User: A tryptophan on a helix stands out in this site on NADH-quinone oxidoreductase subunit C from Planctomycetia.

The target sequence is: MFSPTFEFSLLEQQLPGGSVRLVEATTGDSWIELKSHALRQACQLLRDHQDCQFNVLSDLTAVDWFSPAGKKPVIADPRFEVVYHLLSLSRRQTLTLKVILPRPGGDELSKDAELPEIPSIADLWLAANWHEREAFDMFGIRFKGHPDLRRILCPEDWEGYPLRKDYEFPLEYHGIRGR

The starting minibinder is: MYYKFIFKSKFGKFYVTFPDLSDKTLKIRLYIFSEQLKEAGKFLSEEDKKEVFLEFVEFILKVKKKR

The predicted pose of the binder on its target:
Amino acid sequence: MFSPTFEFSLLEQQLPGGSVRLVEATTGDSWIELKSHALRQACQLLRDHQDCQFNVLSDLTAVDWFSPAGKKPVIADPRFEVVYHLLSLSRRQTLTLKVILPRPGGDELSKDAELPEIPSIADLWLAANWHEREAFDMFGIRFKGHPDLRRILCPEDWEGYPLRKDYEFPLEYHGIRGR
Amino acid sequence: MYYKFIFKSKFGKFYVTFPDLSDKTLKIRLYIFSEQLKEAGKFLSEEDKKEVFLEFVEFILKVKKKR
């Protein structure tokens, strides 16, 4: 069980006030929460600083904190969360970062221009190129500055984002009846 | 729902998640891991890279068997 107090202190000294927060977990590893506007600077520091050297992005995922009507738990403030797991090979140390994003309401479809947005880090870790496309495809989260942001699992003309909690599978797609 | 796994290597834990367990998704994870080794590999011998990659292939095969 790790608490990234050193990394937090480093980021707190370098980033705009109020943009970084240490979240102490009661179970599992603690994490650093970032405002989206501070994400790129934080990642650059964590990757390149001699005492950090987080040279691997092991995973990038999204979480949909939404509860459909009539289901529990009731979530009063639905949101998306983008989760980054970093690894320093030399330190054998992992680090979790989280960015909270606004979550569009429960409408059936979201247009591309209305999607929540977070800066891309594909230029910092090449693995992010693949993972950002997947999160875009599955959740409808845009990654500003990604060199080729397009669906990777769903067909390009697929409507909706399958891992959103309010997603409904279409009745028909290209004349093929769905379930 | 993401399927969540941890691949443990002598260099640390790799969190590995999958939106589904289709062959396409598993193949993408192999590509991603290859990219991770290229980026990180300046500090690894070629022998270590080969060994860790083969271990990751075995991990993916175990995930495939769980479907």
């Amino acid at each position: 069980m790790f608490s990234p107090t050193f990394e937090f202190s480093l980021l707190e000294q370098q980033l705009p006030g109020g943009s970084v927060r240490l979240v102490e977990a009661t179970t599992g590893d603690s994490w650093i929460e970032l405002k989206s506007h501070a994400l790129r600077q934080a990642c650059q520091l964590l990757r390149d600083h001699q005492d950090c050297q987080f040279n691997v992005l092991s995973d990038l995922t999204a979480v949909d904190w939404f509860s459909p009507a009539g289901k529990k738990p009731v979530i009063a403030d639905p949101r998306f969360e983008v989760v980054y797991h970093l690894l320093s090979l030399s330190r054998r140390q992992t680090l979790t970062l989280k960015v909270i994003l606004p979550r569009p309401g429960g409408d059936e479809l979201s247009k591309d221009a209305e999607l929540p947005e977070i800066p891309s880090i594909a230029d910092l870790w090449l693995a992010a190129n693949w993972h950002e496309r997947e999160a875009f495809d599955m959740f409808g989260i845009r990654f500003k500055g990604h060199p080729d942001l397009r669906r990777i699992l769903c067909p390009e003309d697929w409507e909706g984002y399958p891992l959103r909690k309010d997603y409904e599978f279409p009745l028909e797609y290209h004349g093929i009846r769905g379930r | 729902m993401y399927y969540k796994f941890i691949f443990k290597s002598k260099f640390g834990k790799f969190y590995v998640t999958f939106p589904d367990l289709s062959d396409k998704t598993l193949k993408i994870r192999l590509y991603i891991f290859s990219e991770q080794l290229k980026e990180a590999g300046k500090f690894l011998s070629e022998e270590d890279k080969k060994e860790v990659f083969l271990e990751f292939v075995e991990f993916i095969l175990k995930v495939k068997k769980k479907r």

How do they meet?

Expert: All structures and outcomes here come from prediction, not measurement. The binder's first helix lies against that tryptophan, target W130, while its second strand runs along target S58 and D59. Each trial mutates the running best and is compared with it.

User: Does binding survive F11M, R29Q and E35A intact?

Expert: No, predicted binding weakens sharply, and no reliable pose emerges. Binder loop residue F11 and helix residue E35 only graze the target, whereas R29 forms a salt bridge with target E134. Losing that charge is a plausible cause, though untested alone.

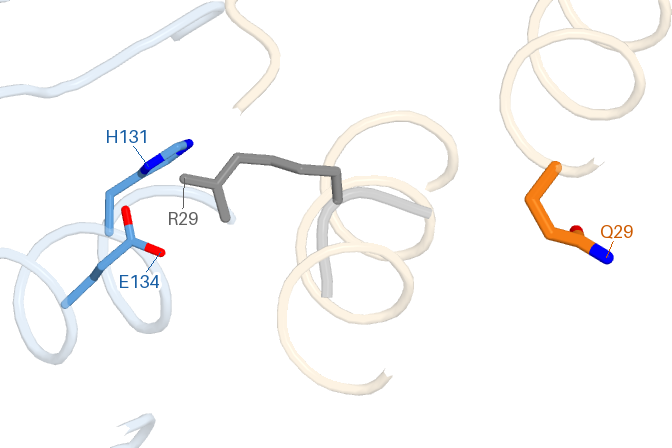
R29Q, overlaid on the earlier pose near target H131 and E134, with the old side chain gray, the new orange and target residues blue. Here and below, any dashes link polar atoms that lie close in one sampled model; the text goes by what most predictions agree on, which may be fewer bonds.

User: Does the P19H variant enhance binding?

Expert: No, it reduces predicted binding and leaves the pose uncertain. The binder's loop proline nestles against target E134, M138 and L153, where a larger, polar histidine may fit poorly.

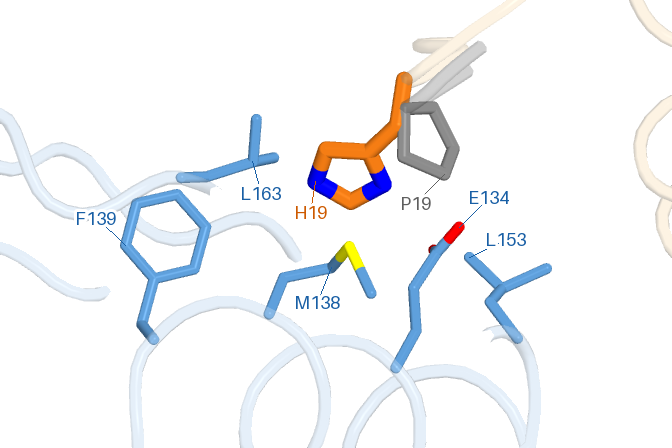
P19H beside target E134, M138 and L153.

User: Is complex formation favoured or disfavoured by Y31K?

Expert: Favoured, in the model, so this becomes the running best. Lysine lies against target W130 as tyrosine does, and binder E35 gains a hydrogen bond to W130. A positive charge near the indole ring may help.

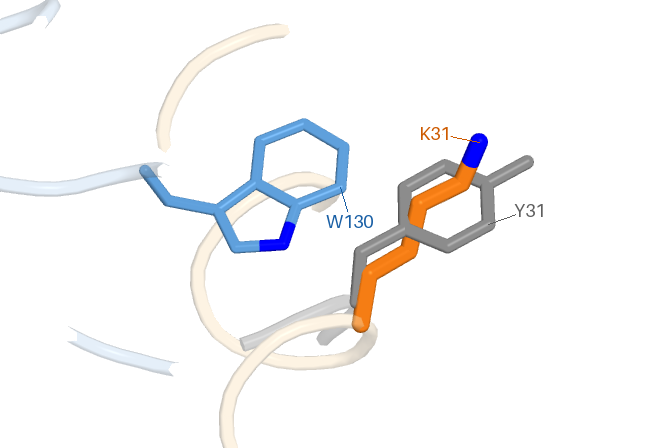
Y31K beside target W130.

User: Does F14H render the binder less effective?

Expert: Yes, it is predicted to be less effective. The strand's phenylalanine covers target V56, S58 and L87; histidine keeps only L87, and binder Y15 loses its backbone hydrogen bond to target S58. This patch seems to prefer a nonpolar side chain.

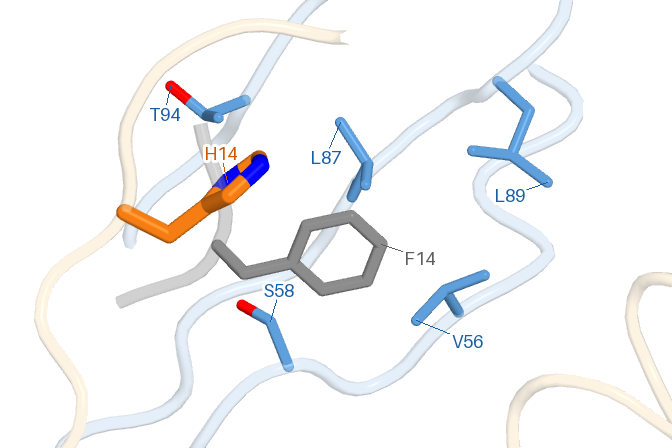
F14H near target V56, S58 and L87.

User: What do Y15F, P19V and A40S do to the strength of the complex?

Expert: They weaken it, by prediction. Binder F15 loses hydrogen bonds to target D29 and S58, and V19 trades target M138 for L163. New hydrogen bonds from binder S40 to target N55 apparently don't compensate, but no single mutation can be blamed.

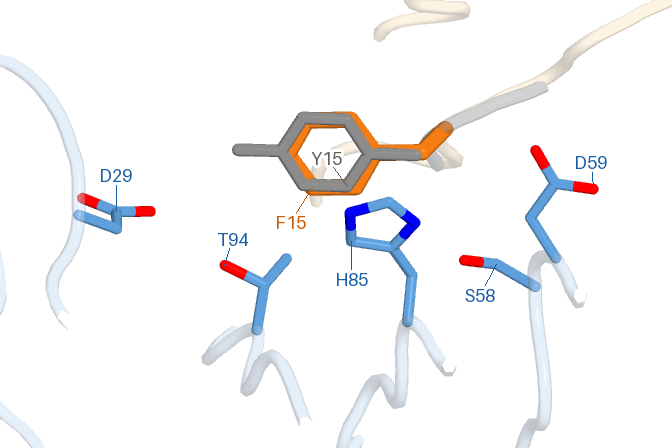
Y15F near target D29, S58, H85 and T94.

User: Is the V16I, A40G, L44A variant a weaker or stronger partner?

Expert: Apparently neither, in the model. Binder positions 16 and 40 only brush the target either way. A44 gives up contact with target L89, but binder F14 and F43 pick it up, perhaps offsetting the loss.

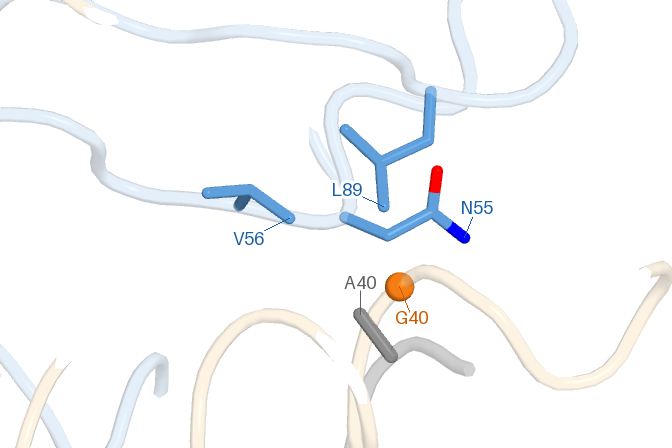
A40G near target N55, V56 and L89.

User: Does binding survive F11L, Y15F and I32F intact?

Expert: No, predicted binding falls steeply, with no dependable pose. Binder I32 sits against target A127, W130 and H131, where phenylalanine may be too bulky. However, the binder also loses F11's ring beside target L89 and Y15's hydroxyl, so the cause is unresolved.

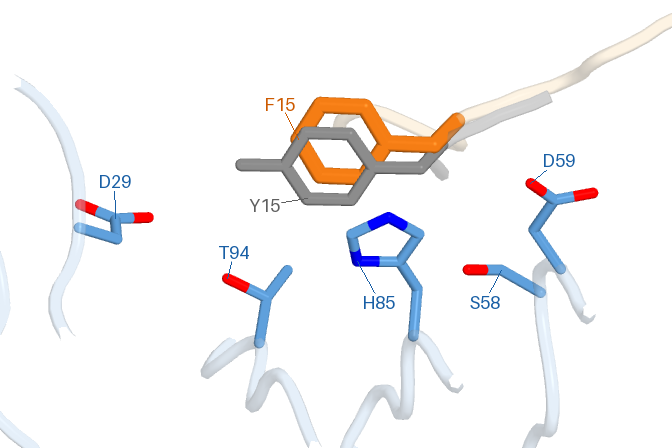
Y15F near target D29, H85 and T94.

User: Does the Y15R, I28F, R29D variant enhance binding?

Expert: No, it greatly reduces predicted binding, and the binder cannot be placed with confidence. R29D puts a negative charge beside target E134, probably turning attraction into repulsion. Arginine on the strand, or extra bulk against target I152, could also contribute.

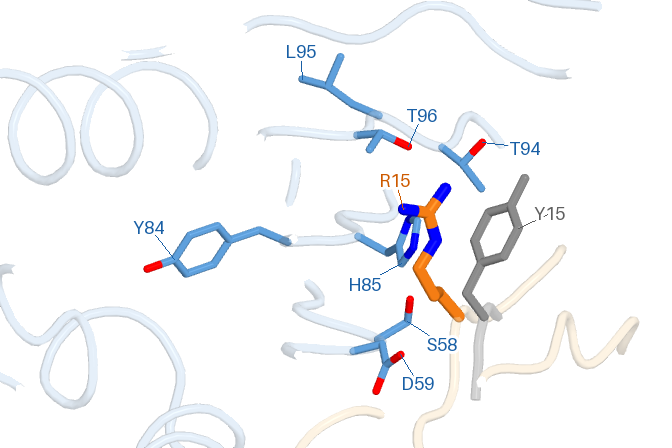
Y15R, overlaid on the earlier pose near target S58, H85 and T94.

User: Is complex formation favoured or disfavoured by K10E?

Expert: Neither; predicted formation is about the same, and the running best stands. The binder loop loses its backbone hydrogen bond to target R92, and glutamate forms no salt bridge there. That bond looks dispensable.

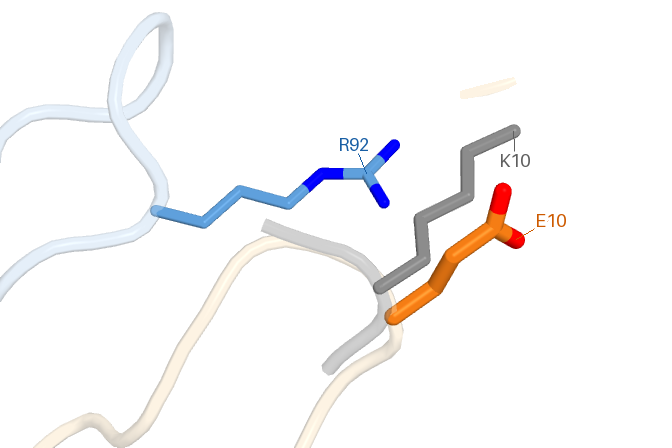
K10E near target R92.

User: Does I28V render the binder less effective?

Expert: Yes, far less effective, as modelled. Valine still touches target I152, but binder K24 shifts its hydrogen bond from I152 to L153, and bonds to target S58 and W130 disappear. The shorter side chain may seat the helix differently, though the contacts hardly explain so large a drop.

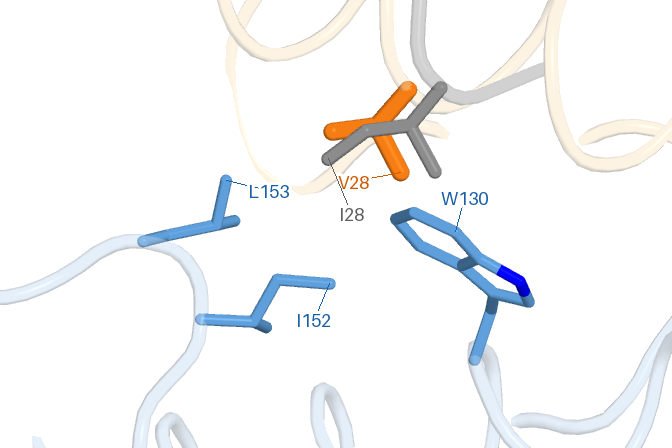
I28V near target W130, I152 and L153.

User: What does K10Y do to the strength of the complex?

Expert: It weakens the predicted complex. Tyrosine loses the bond to target R92, but so does the tolerated glutamate. Losses elsewhere, at target V56, S58 and L89, suggest that the ring disturbs the neighbouring packing.

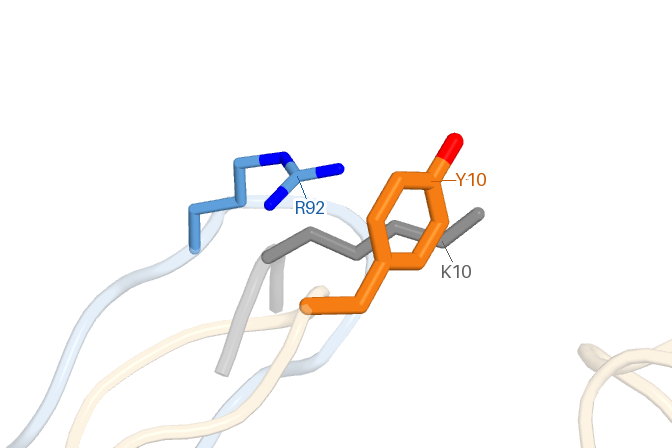
K10Y near target R92.

User: Is the F11I variant a weaker or stronger partner?

Expert: Weaker, the model suggests. Isoleucine still meets target L89, but binder L44 no longer does, and hydrogen bonds to target S58 and W130 go. Its branched shape may suit the loop less than a flat ring.

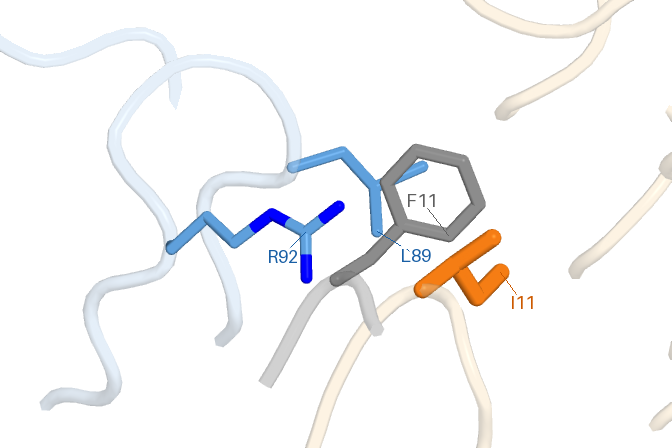
F11I near target L89 and R92.

User: Does binding survive Y15K intact?

Expert: Yes, predicted binding is about level, and the running best stays. Lysine gives up tyrosine's contacts with target D29, S58, H85 and T94 and merely skims D59. Gains elsewhere, including binder I28 against target W130, may compensate.

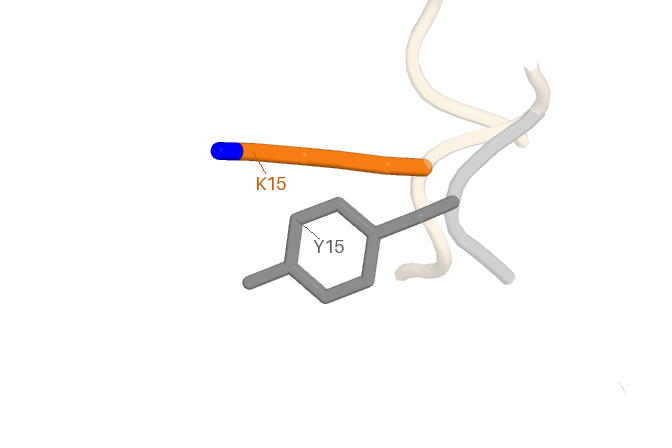
Y15K, with the old binder overlaid on the new pose and no target residue close enough to draw.

User: Does the E39D variant enhance binding?

Expert: Yes, it greatly enhances predicted binding and becomes the running best. Glutamate hydrogen-bonds to the backbone of target L126; aspartate reaches both L126 and A127 and rests against W125. The shorter acid probably sits better against these backbone NH groups. Binder I28 also gains contact with target W130 and L153.

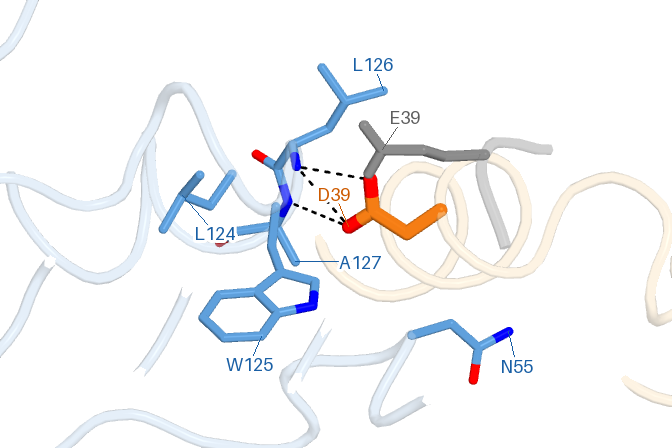
E39D beside target W125, L126 and A127.

User: Is complex formation favoured or disfavoured by Y2F, F11Y and F14L?

Expert: Neither, by prediction, so they are not kept. Binder F2 retains target L163 but loses T61 and F139, Y11 stays peripheral, and L14 touches target S58 instead of L87. The contacts don't show why these losses cost so little.

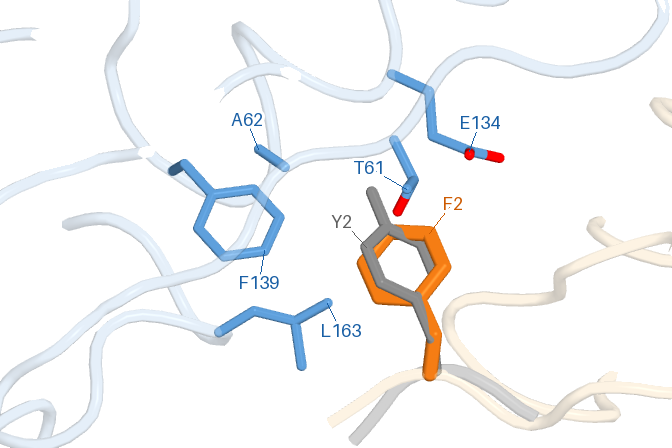
Y2F near target T61, F139 and L163.

User: Do T17S, I28L and Q36N render the binder less effective?

Expert: No, it is predicted to be more effective, and all three carry forward. Binder S17 loses contact with target T61 but adds a backbone hydrogen bond to D59, and binder Y15 regains its bond to target S58. L28 keeps target W130 and I152, while N36 keeps V56 and L57 but releases S58 and A127. Closer strand pairing may explain the gain, though no mutation is isolated.

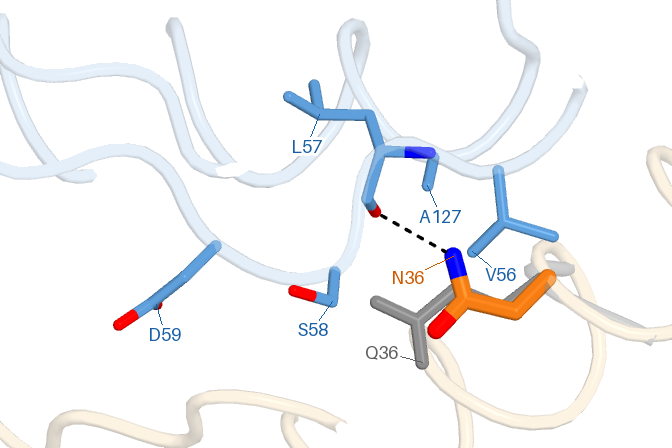
Q36N near target V56, L57 and S58.

User: Which design comes out best overall?

Expert: That last one, predicted to bind far better than the start, with a confidently modelled interface. It carries T17S, I28L, Y31K, Q36N and E39D.

Its sequence is: MYYKFIFKSKFGKFYVSFPDLSDKTLKLRLKIFSENLKDAGKFLSEEDKKEVFLEFVEFILKVKKKR

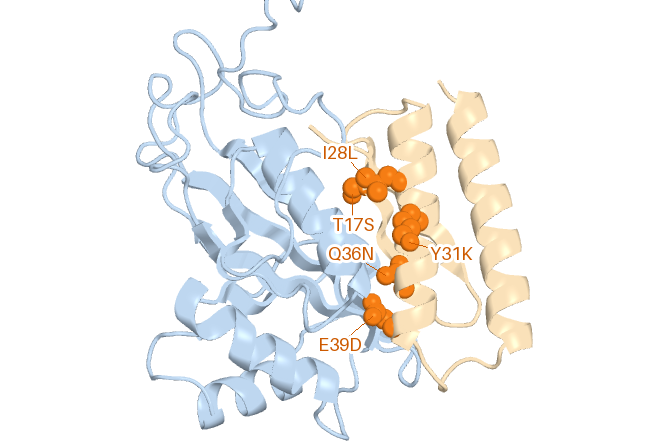
The final complex, with the target pale blue, the binder pale orange and side chains that differ from the start as orange spheres.

User: What does this target want from a binder?

Expert: On the binder's helix, the predictions most clearly favour aspartate at 39, against the backbone of target L126 and A127, and lysine at 31, beside target W130. They favour leucine or isoleucine at 28, with valine apparently too small. R29 opposite target E134 and I32 against target W130 and H131 look worth keeping, although both are changed only alongside other mutations.

On the strand, they favour a nonpolar residue at 14 and hydrogen bonding from 17 to target D59, with proline in the loop at 19. Serine at 17 and asparagine at 36 are supported only together with L28. Position 15 tolerates lysine and position 10 glutamate. The predictions argue against histidine at 14 or 19, tyrosine at 10 and isoleucine at 11.